Student: The target is a PDZ domain-containing protein from a mollusc, possibly just one domain of it. Its sequence is: MTSVLTLEAKLERTEKSTPWGFRMQGGKDFNSPLTIQKVNPGSLAAKCGLQVGDIILKIGSTATDSLRHTEAQSNILQSGNHLDLLLQSPALTSRADLTLASNYY

The starting design is a 68-residue minibinder: SEFARELDRELARMRRQARSVKNPKHRQNLLTFLRDIRRLSPELSREDVEHELEYFRKGLRKFLAMEQ

Computed backbone of the complex, before any changes:
Amino acid sequence: MTSVLTLEAKLERTEKSTPWGFRMQGGKDFNSPLTIQKVNPGSLAAKCGLQVGDIILKIGSTATDSLRHTEAQSNILQSGNHLDLLLQSPALTSRADLTLASNYY
Amino acid sequence: SEFARELDRELARMRRQARSVKNPKHRQNLLTFLRDIRRLSPELSREDVEHELEYFRKGLRKFLAMEQ
């Protein structure tokens, strides 16, 4: 059975002008799961442990499986200073070499 | 602003590309994506808008390839 890690990330900022520090791809309109594509080093997203390849299952209380890409973007923009994400890291066991490199410290 | 004019020129080119997609659901998904990026662009950095436009190009290539 493939191991799947489900993570809750609770991001907080003091001003809406502070970027969360991640980018995503996918959405129902492109027939792809909504997925973290980039995490800016040193960002709030990085500090909360978001990783490239994580599937975003929920934004706040809203499931993402029926959202178009830009609907998901709107939900994140409308989150204000508190953003809750439910994440799934597919195939983490097949990425052990990448995990060891990031955890060397 | 100059960025807004650049964006409008690029979106016009991209809308023409989207209209060449034969599948009407795929075509509407692409056109709706472009409309929504234009609407959201004042709240996005230039770098983020450019990322979204690159994602549009990936989606366009995917849909056109499915028609081959």

Where does it sit?

Tutor: Its second and third helices cover a site formed by the target's strand residues Arg23 to Gln25, loop residues including Asp29, Phe30 and Arg68, and a helix carrying His69, Thr70 and Leu77. All structures and binding effects here are computed, not measured. Each candidate is compared with the incumbent, the best design so far.

Student: What does changing the binder's Glu43 to Gln do?

Tutor: Predicted affinity is essentially unchanged, so the incumbent stays. Either side chain only grazes the target's Leu77 from the second helix, and the charge seems to matter little.

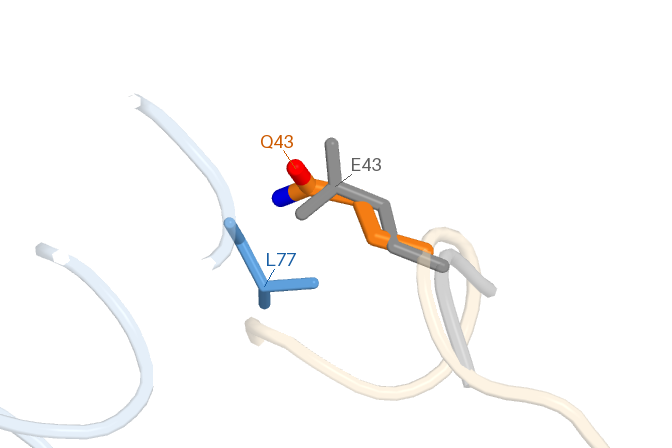
Glu43 to Gln beside Leu77, with the old side chain gray, the new one orange and target residues blue. Dashes in these pictures mark polar contacts in a single prediction; the text follows the consensus of the predictions, so the two can differ.

Student: And Tyr55 to Phe, in the third helix?

Tutor: Predicted affinity rises sharply, and this becomes the incumbent. Both rings pack against the target's Gln25, Gly26, Phe30 and His69, but Phe gives up a hydrogen bond to the Gly26 backbone. Perhaps that bond does not repay the cost of taking a hydroxyl out of water.

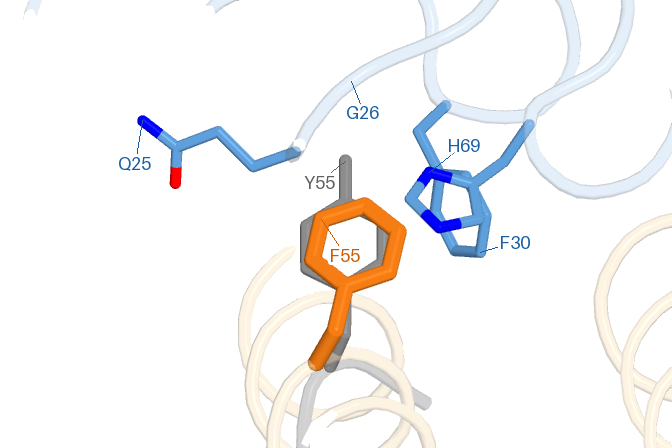
Tyr55 to Phe among the target's Gln25, Gly26, Phe30 and His69.

Student: What about Asp36 to Gln with Glu52 to Thr?

Tutor: That candidate is far inferior by the score, and its placement is uncertain. In the incumbent, Asp36 forms a salt bridge with the target's Arg68 and a hydrogen bond with Thr70, while Glu52 hydrogen-bonds to its His69 and Gln73. Both acids go at once, so neither change can be singled out.

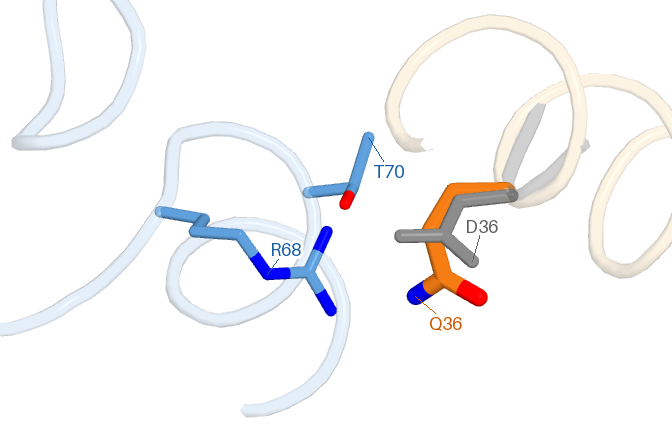
Asp36 to Gln, laid onto the earlier design's pose, near the target's Arg68 and Thr70.

Student: Phe33 to Tyr with Arg35 to Leu?

Tutor: It is expected to be a much weaker binder, with no reliable pose. Phe33, in the second helix, packs against the target's Phe30, His69 and Thr70. Arg35 lies near the target's Arg68, so removing its like charge might seem helpful, but any benefit is hidden in this pairing.

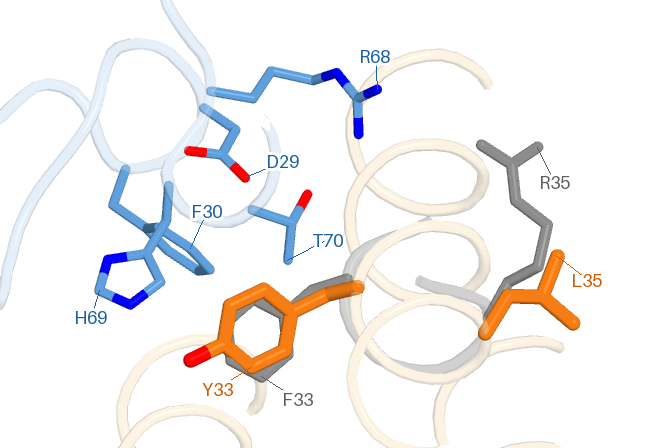
Phe33 to Tyr and Arg35 to Leu near the target's Phe30, Arg68, His69 and Thr70.

Student: How about Asn29 to Gly with His51 to Tyr?

Tutor: Predicted affinity falls. Tyr51 keeps the histidine's packing on the target's Arg23 and adds packing and a backbone hydrogen bond at Met24. But Gly29 loses the asparagine's packing and hydrogen bond with the target's Asp29, and the binder's Leu30 leaves the target's Phe30. Those losses may outweigh the gains.

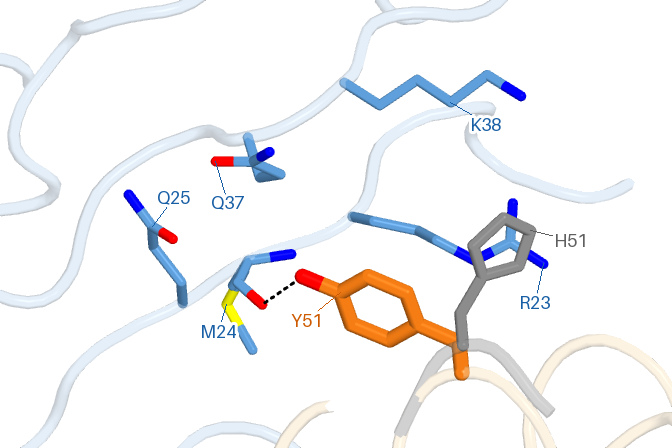
His51 to Tyr near the target's Arg23, Met24, Gln25 and Gln37.

Student: Lys62 to Arg?

Tutor: By the score it is far inferior, and no dependable pose emerges. From the third helix, Lys62 hydrogen-bonds to the backbone of the target's Phe30. Arginine keeps the charge, but its broader, flat tip may not fit there.

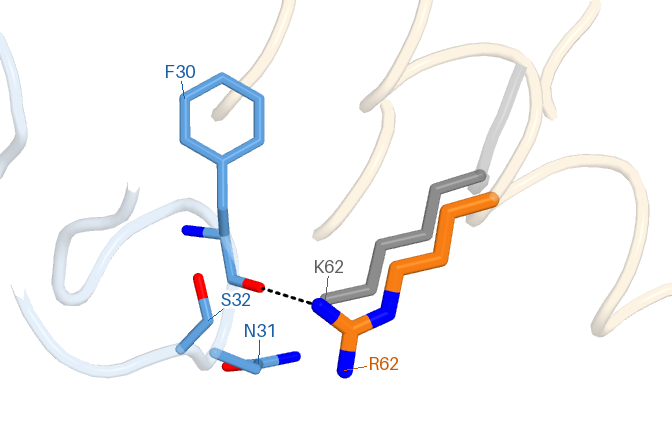
Lys62 to Arg near the target's Phe30, Asn31 and Ser32.

Student: What happens with Phe33 to Tyr alone?

Tutor: Predicted affinity falls steeply, again without a trustworthy pose. The added hydroxyl is therefore enough to do the damage without the change at 35. It may crowd the spot where the ring meets the target's Phe30, His69 and Thr70, or be buried without a partner.

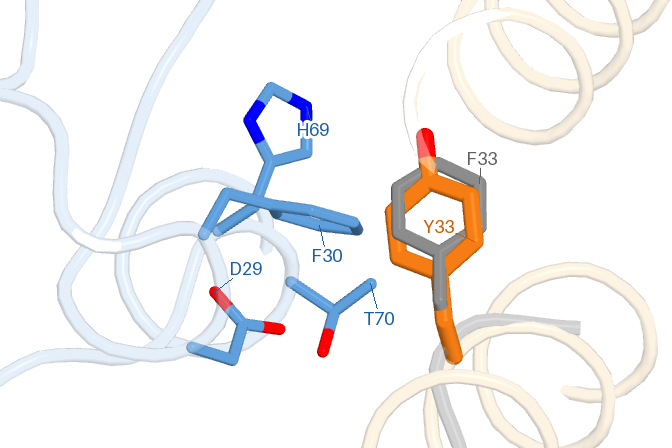
Phe33 to Tyr near the target's Asp29, Phe30, His69 and Thr70.

Student: And Lys58 to Thr?

Tutor: The candidate is about level by the score, and the incumbent stays. Neither residue makes lasting contact with the target from this third-helix position, which fits the indifference.

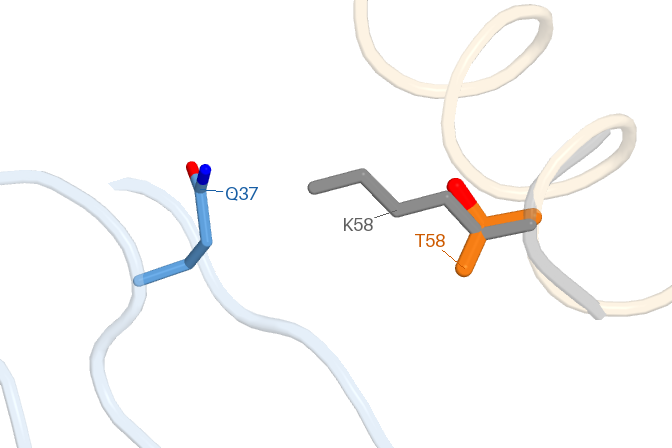
Lys58 to Thr, shown with the target's Gln37.

Student: Phe63 to Leu?

Tutor: A much weaker binder is expected, and the complex cannot be placed with confidence. Phe63, late in the third helix, packs on the target's Phe30. Leucine is also hydrophobic, but probably cannot replace the reach and flat face of a ring.

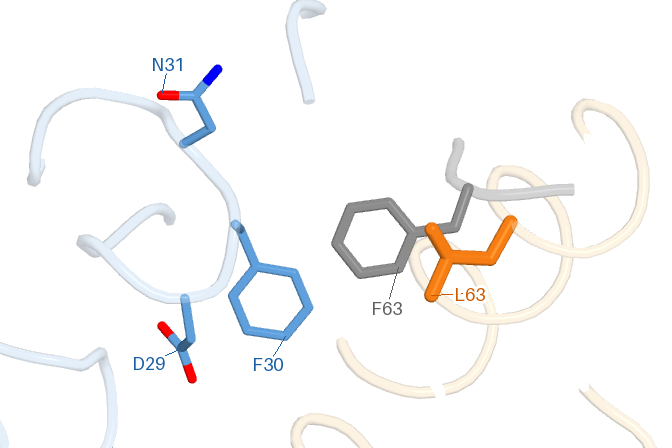
Phe63 to Leu near the target's Asp29, Phe30 and Asn31.

Student: What about Leu40 to Val, in the second helix?

Tutor: Predicted affinity falls a long way. Leu40 brushes the target's Thr70, Gln73, Ser74 and Leu77, whereas Val brushes only Gln73, although the binder's Thr32 gains packing on the target's Arg68. Such light contacts hardly explain so large a loss. Valine's shorter reach and poorer fit in helices may contribute.

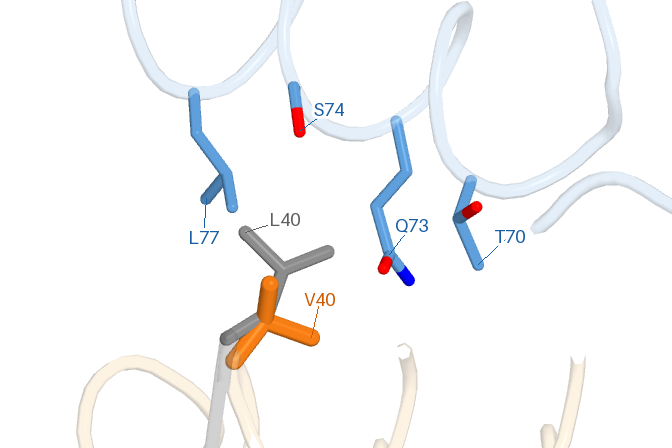
Leu40 to Val facing the target's Thr70, Gln73, Ser74 and Leu77.

Student: Asn29 to Asp with Glu43 to Ala?

Tutor: This pair is far inferior by the score. The binder's new Asp29 still packs on the target's Asp29 but loses the hydrogen bond to its backbone. It gains a salt bridge and a backbone hydrogen bond with the target's Arg68, where the binder's Thr32 also packs. Ala43 still grazes the target's Leu77. Putting two acids together could be costly, but neither change is isolated.

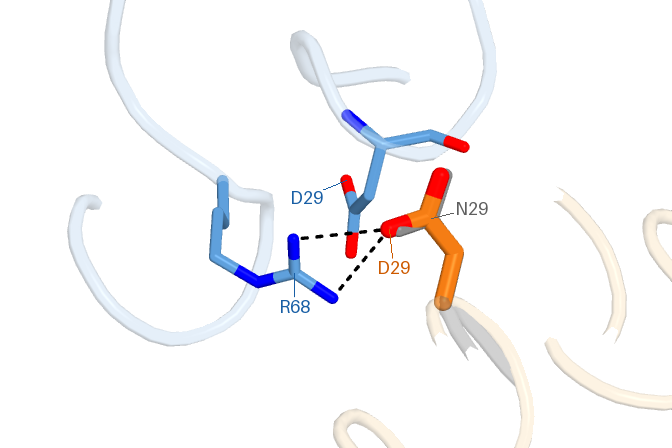
Asn29 to Asp near the target's Asp29 and Arg68.

Student: And Asn29 to Gly by itself?

Tutor: Predicted affinity falls heavily. Glycine hardly reaches the target's Asp29, loses the hydrogen bond, and may loosen the second helix. Like aspartate, it lacks the side-chain amide that can donate to a backbone carbonyl. The earlier pairing with Tyr51 lost less, suggesting that the tyrosine cushioned it.

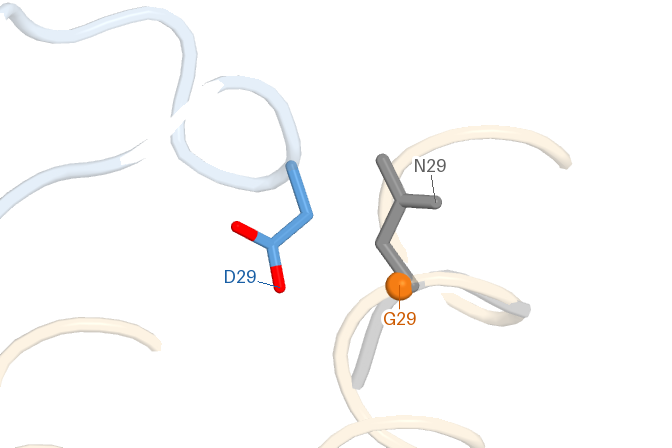
Asn29 to Gly beside the target's Asp29.

Student: Glu43 to Ser with Phe55 to Tyr?

Tutor: That is expected to be a far weaker binder. Ser43 skims the target's Leu77 as before, and Tyr55 restores the hydrogen bond to the target's Gly26. Since Phe alone did so much better than Tyr, the returning hydroxyl is the likely cause, though serine may contribute.

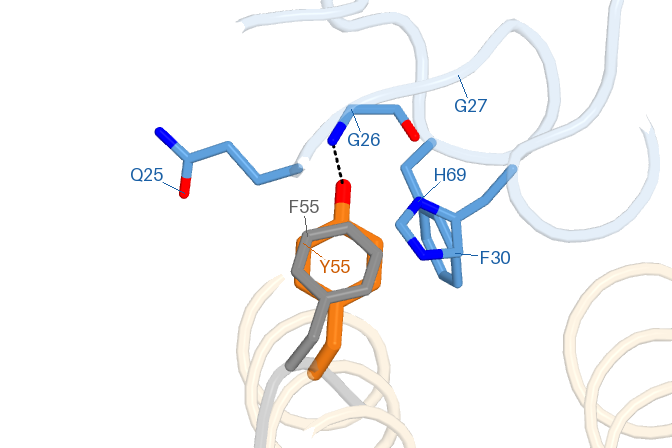
Phe55 to Tyr among the target's Gln25, Gly26, Phe30 and His69.

Student: Leu44 to Arg?

Tutor: The score makes it far inferior. Leu44, in the loop after the second helix, packs on the target's Leu77, while Arg only grazes Gln73. The binder's Leu30 and Ile37 also lose their packing on the target's Phe30 and Thr70, respectively. A charged residue seems a poor match for this hydrophobic contact.

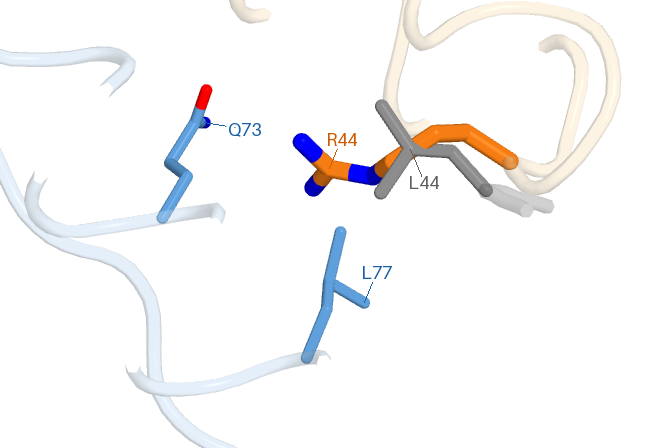
Leu44 to Arg near the target's Gln73 and Leu77.

Student: What about Glu43 to Gln with Glu67 to Asp?

Tutor: Predicted affinity rises, and both changes enter the incumbent. Gln43 lightly touches the target's Gln78 as well as Leu77, while position 67, at the end of the third helix, has no persistent contact either way. Gln43 alone was neutral, so Asp67 or the combination may matter, but the contacts do not show why.

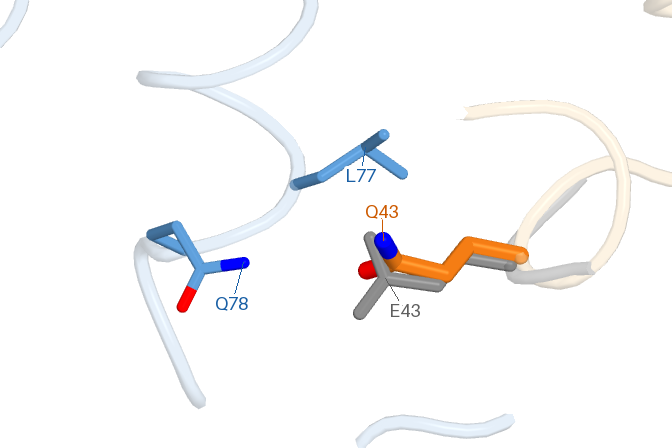
Glu43 to Gln near the target's Leu77 and Gln78.

Student: And His51 to Tyr on its own?

Tutor: It is expected to be a stronger binder and becomes the incumbent. By now His51, in the third helix, packs on the target's Arg23 and Gln37 and hydrogen-bonds to the Met24 backbone. Tyr keeps all of that and also packs on Met24, so the larger ring probably covers the strand better. This supports blaming Gly29 for their earlier joint loss.

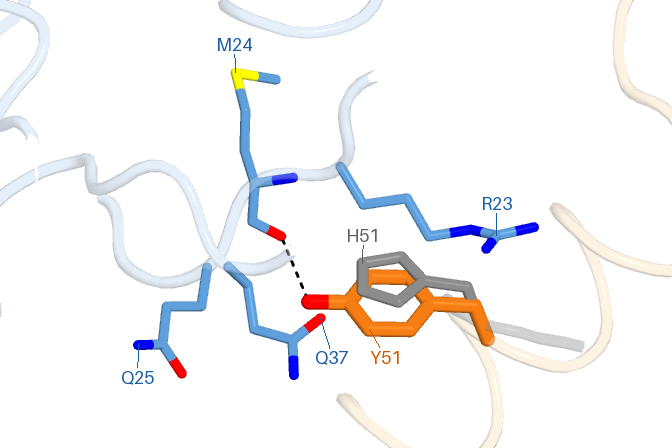
His51 to Tyr against the target's Arg23, Met24, Gln25 and Gln37.

Student: Leu30 to Pro with Thr32 to Ile?

Tutor: Predicted affinity falls markedly. Pro30 loses the leucine's packing on the target's Phe30. Ile32 packs on the target's Arg68, which Thr only brushed, and the binder's Asn29 gains a hydrogen bond there. However, the binder's Asp36 loses its salt bridge, and Tyr51 and Phe55 lose packing on the target's Gln37 and Gly26, respectively. Proline may distort the second helix, though the changes are not separated.

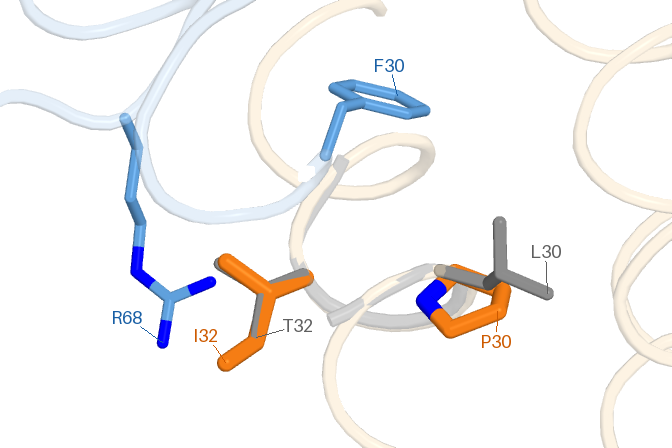
Leu30 to Pro and Thr32 to Ile near the target's Phe30 and Arg68.

Student: Glu52 to Gln?

Tutor: It is far inferior by the score. The hydrogen bond from the third helix to the target's His69 survives, but the neighbouring Tyr51 loses its packing on the target's Met24 and Gln37. The negative charge may help seat this helix, which would also fit the loss in the candidate carrying Thr52.

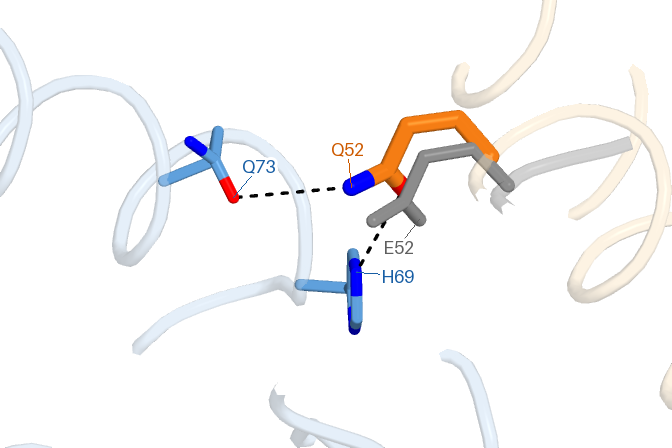
Glu52 to Gln near the target's His69 and Gln73.

Student: And Asp36 to Tyr?

Tutor: Expect a much weaker binder. Tyr still packs on the target's Thr70 but loses the hydrogen bond to it and the salt bridge with Arg68. New contacts to Arg68 from the binder's Asn29 and Thr32 do not compensate. Together with the Gln36 candidate, this suggests that the second helix needs a small acid here.

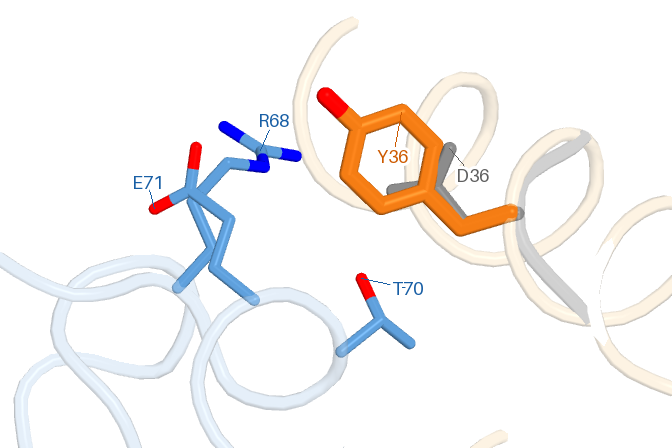
Asp36 to Tyr near the target's Arg68, Thr70 and Glu71.

Student: Which design is best overall?

Tutor: The one carrying Tyr55 to Phe, Glu43 to Gln, Glu67 to Asp and His51 to Tyr. It is far superior to the start by the score, with a confidently predicted interface. Its sequence is: SEFARELDRELARMRRQARSVKNPKHRQNLLTFLRDIRRLSPQLSREDVEYELEFFRKGLRKFLAMDQ

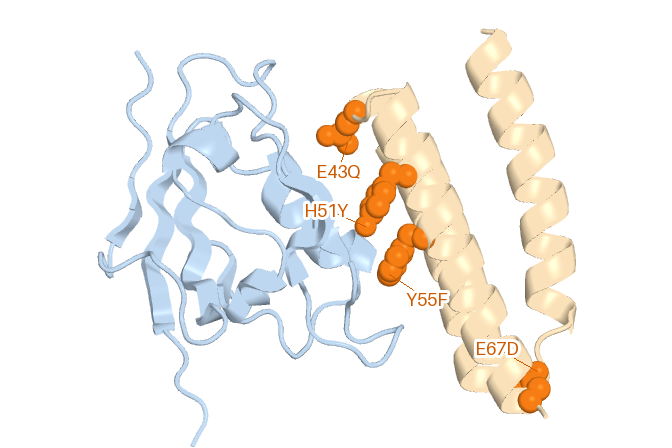
The final complex, with the target pale blue, the binder pale orange and side chains differing from the start as orange spheres.

Student: So what does this target want from a binder?

Tutor: The predictions favor plain aromatic rings around the target's Phe30, supplied by the binder's Phe33, Phe55 and Phe63, with Leu30 alongside. They favor Tyr51 against the target's Arg23, Met24 and Gln37, Leu44 against its Leu77, and Leu40 facing its helix.

Among polar contacts, they favor the binder's Asp36 for the target's Arg68 and Thr70, Glu52 for its His69, and Asn29 and Lys62 for its loop backbone. The binder's Asp48 also pairs with the target's Arg23, though it is never varied. Positions 43 and 58 look more tolerant.

They disfavor hydroxyls at binder positions 33 and 55, smaller side chains at 29, 40 and 63, arginine at 44 or 62, neutral replacements at 36 and 52, and probably proline within the second helix. An added hydrogen bond or salt bridge does not by itself mean higher predicted affinity.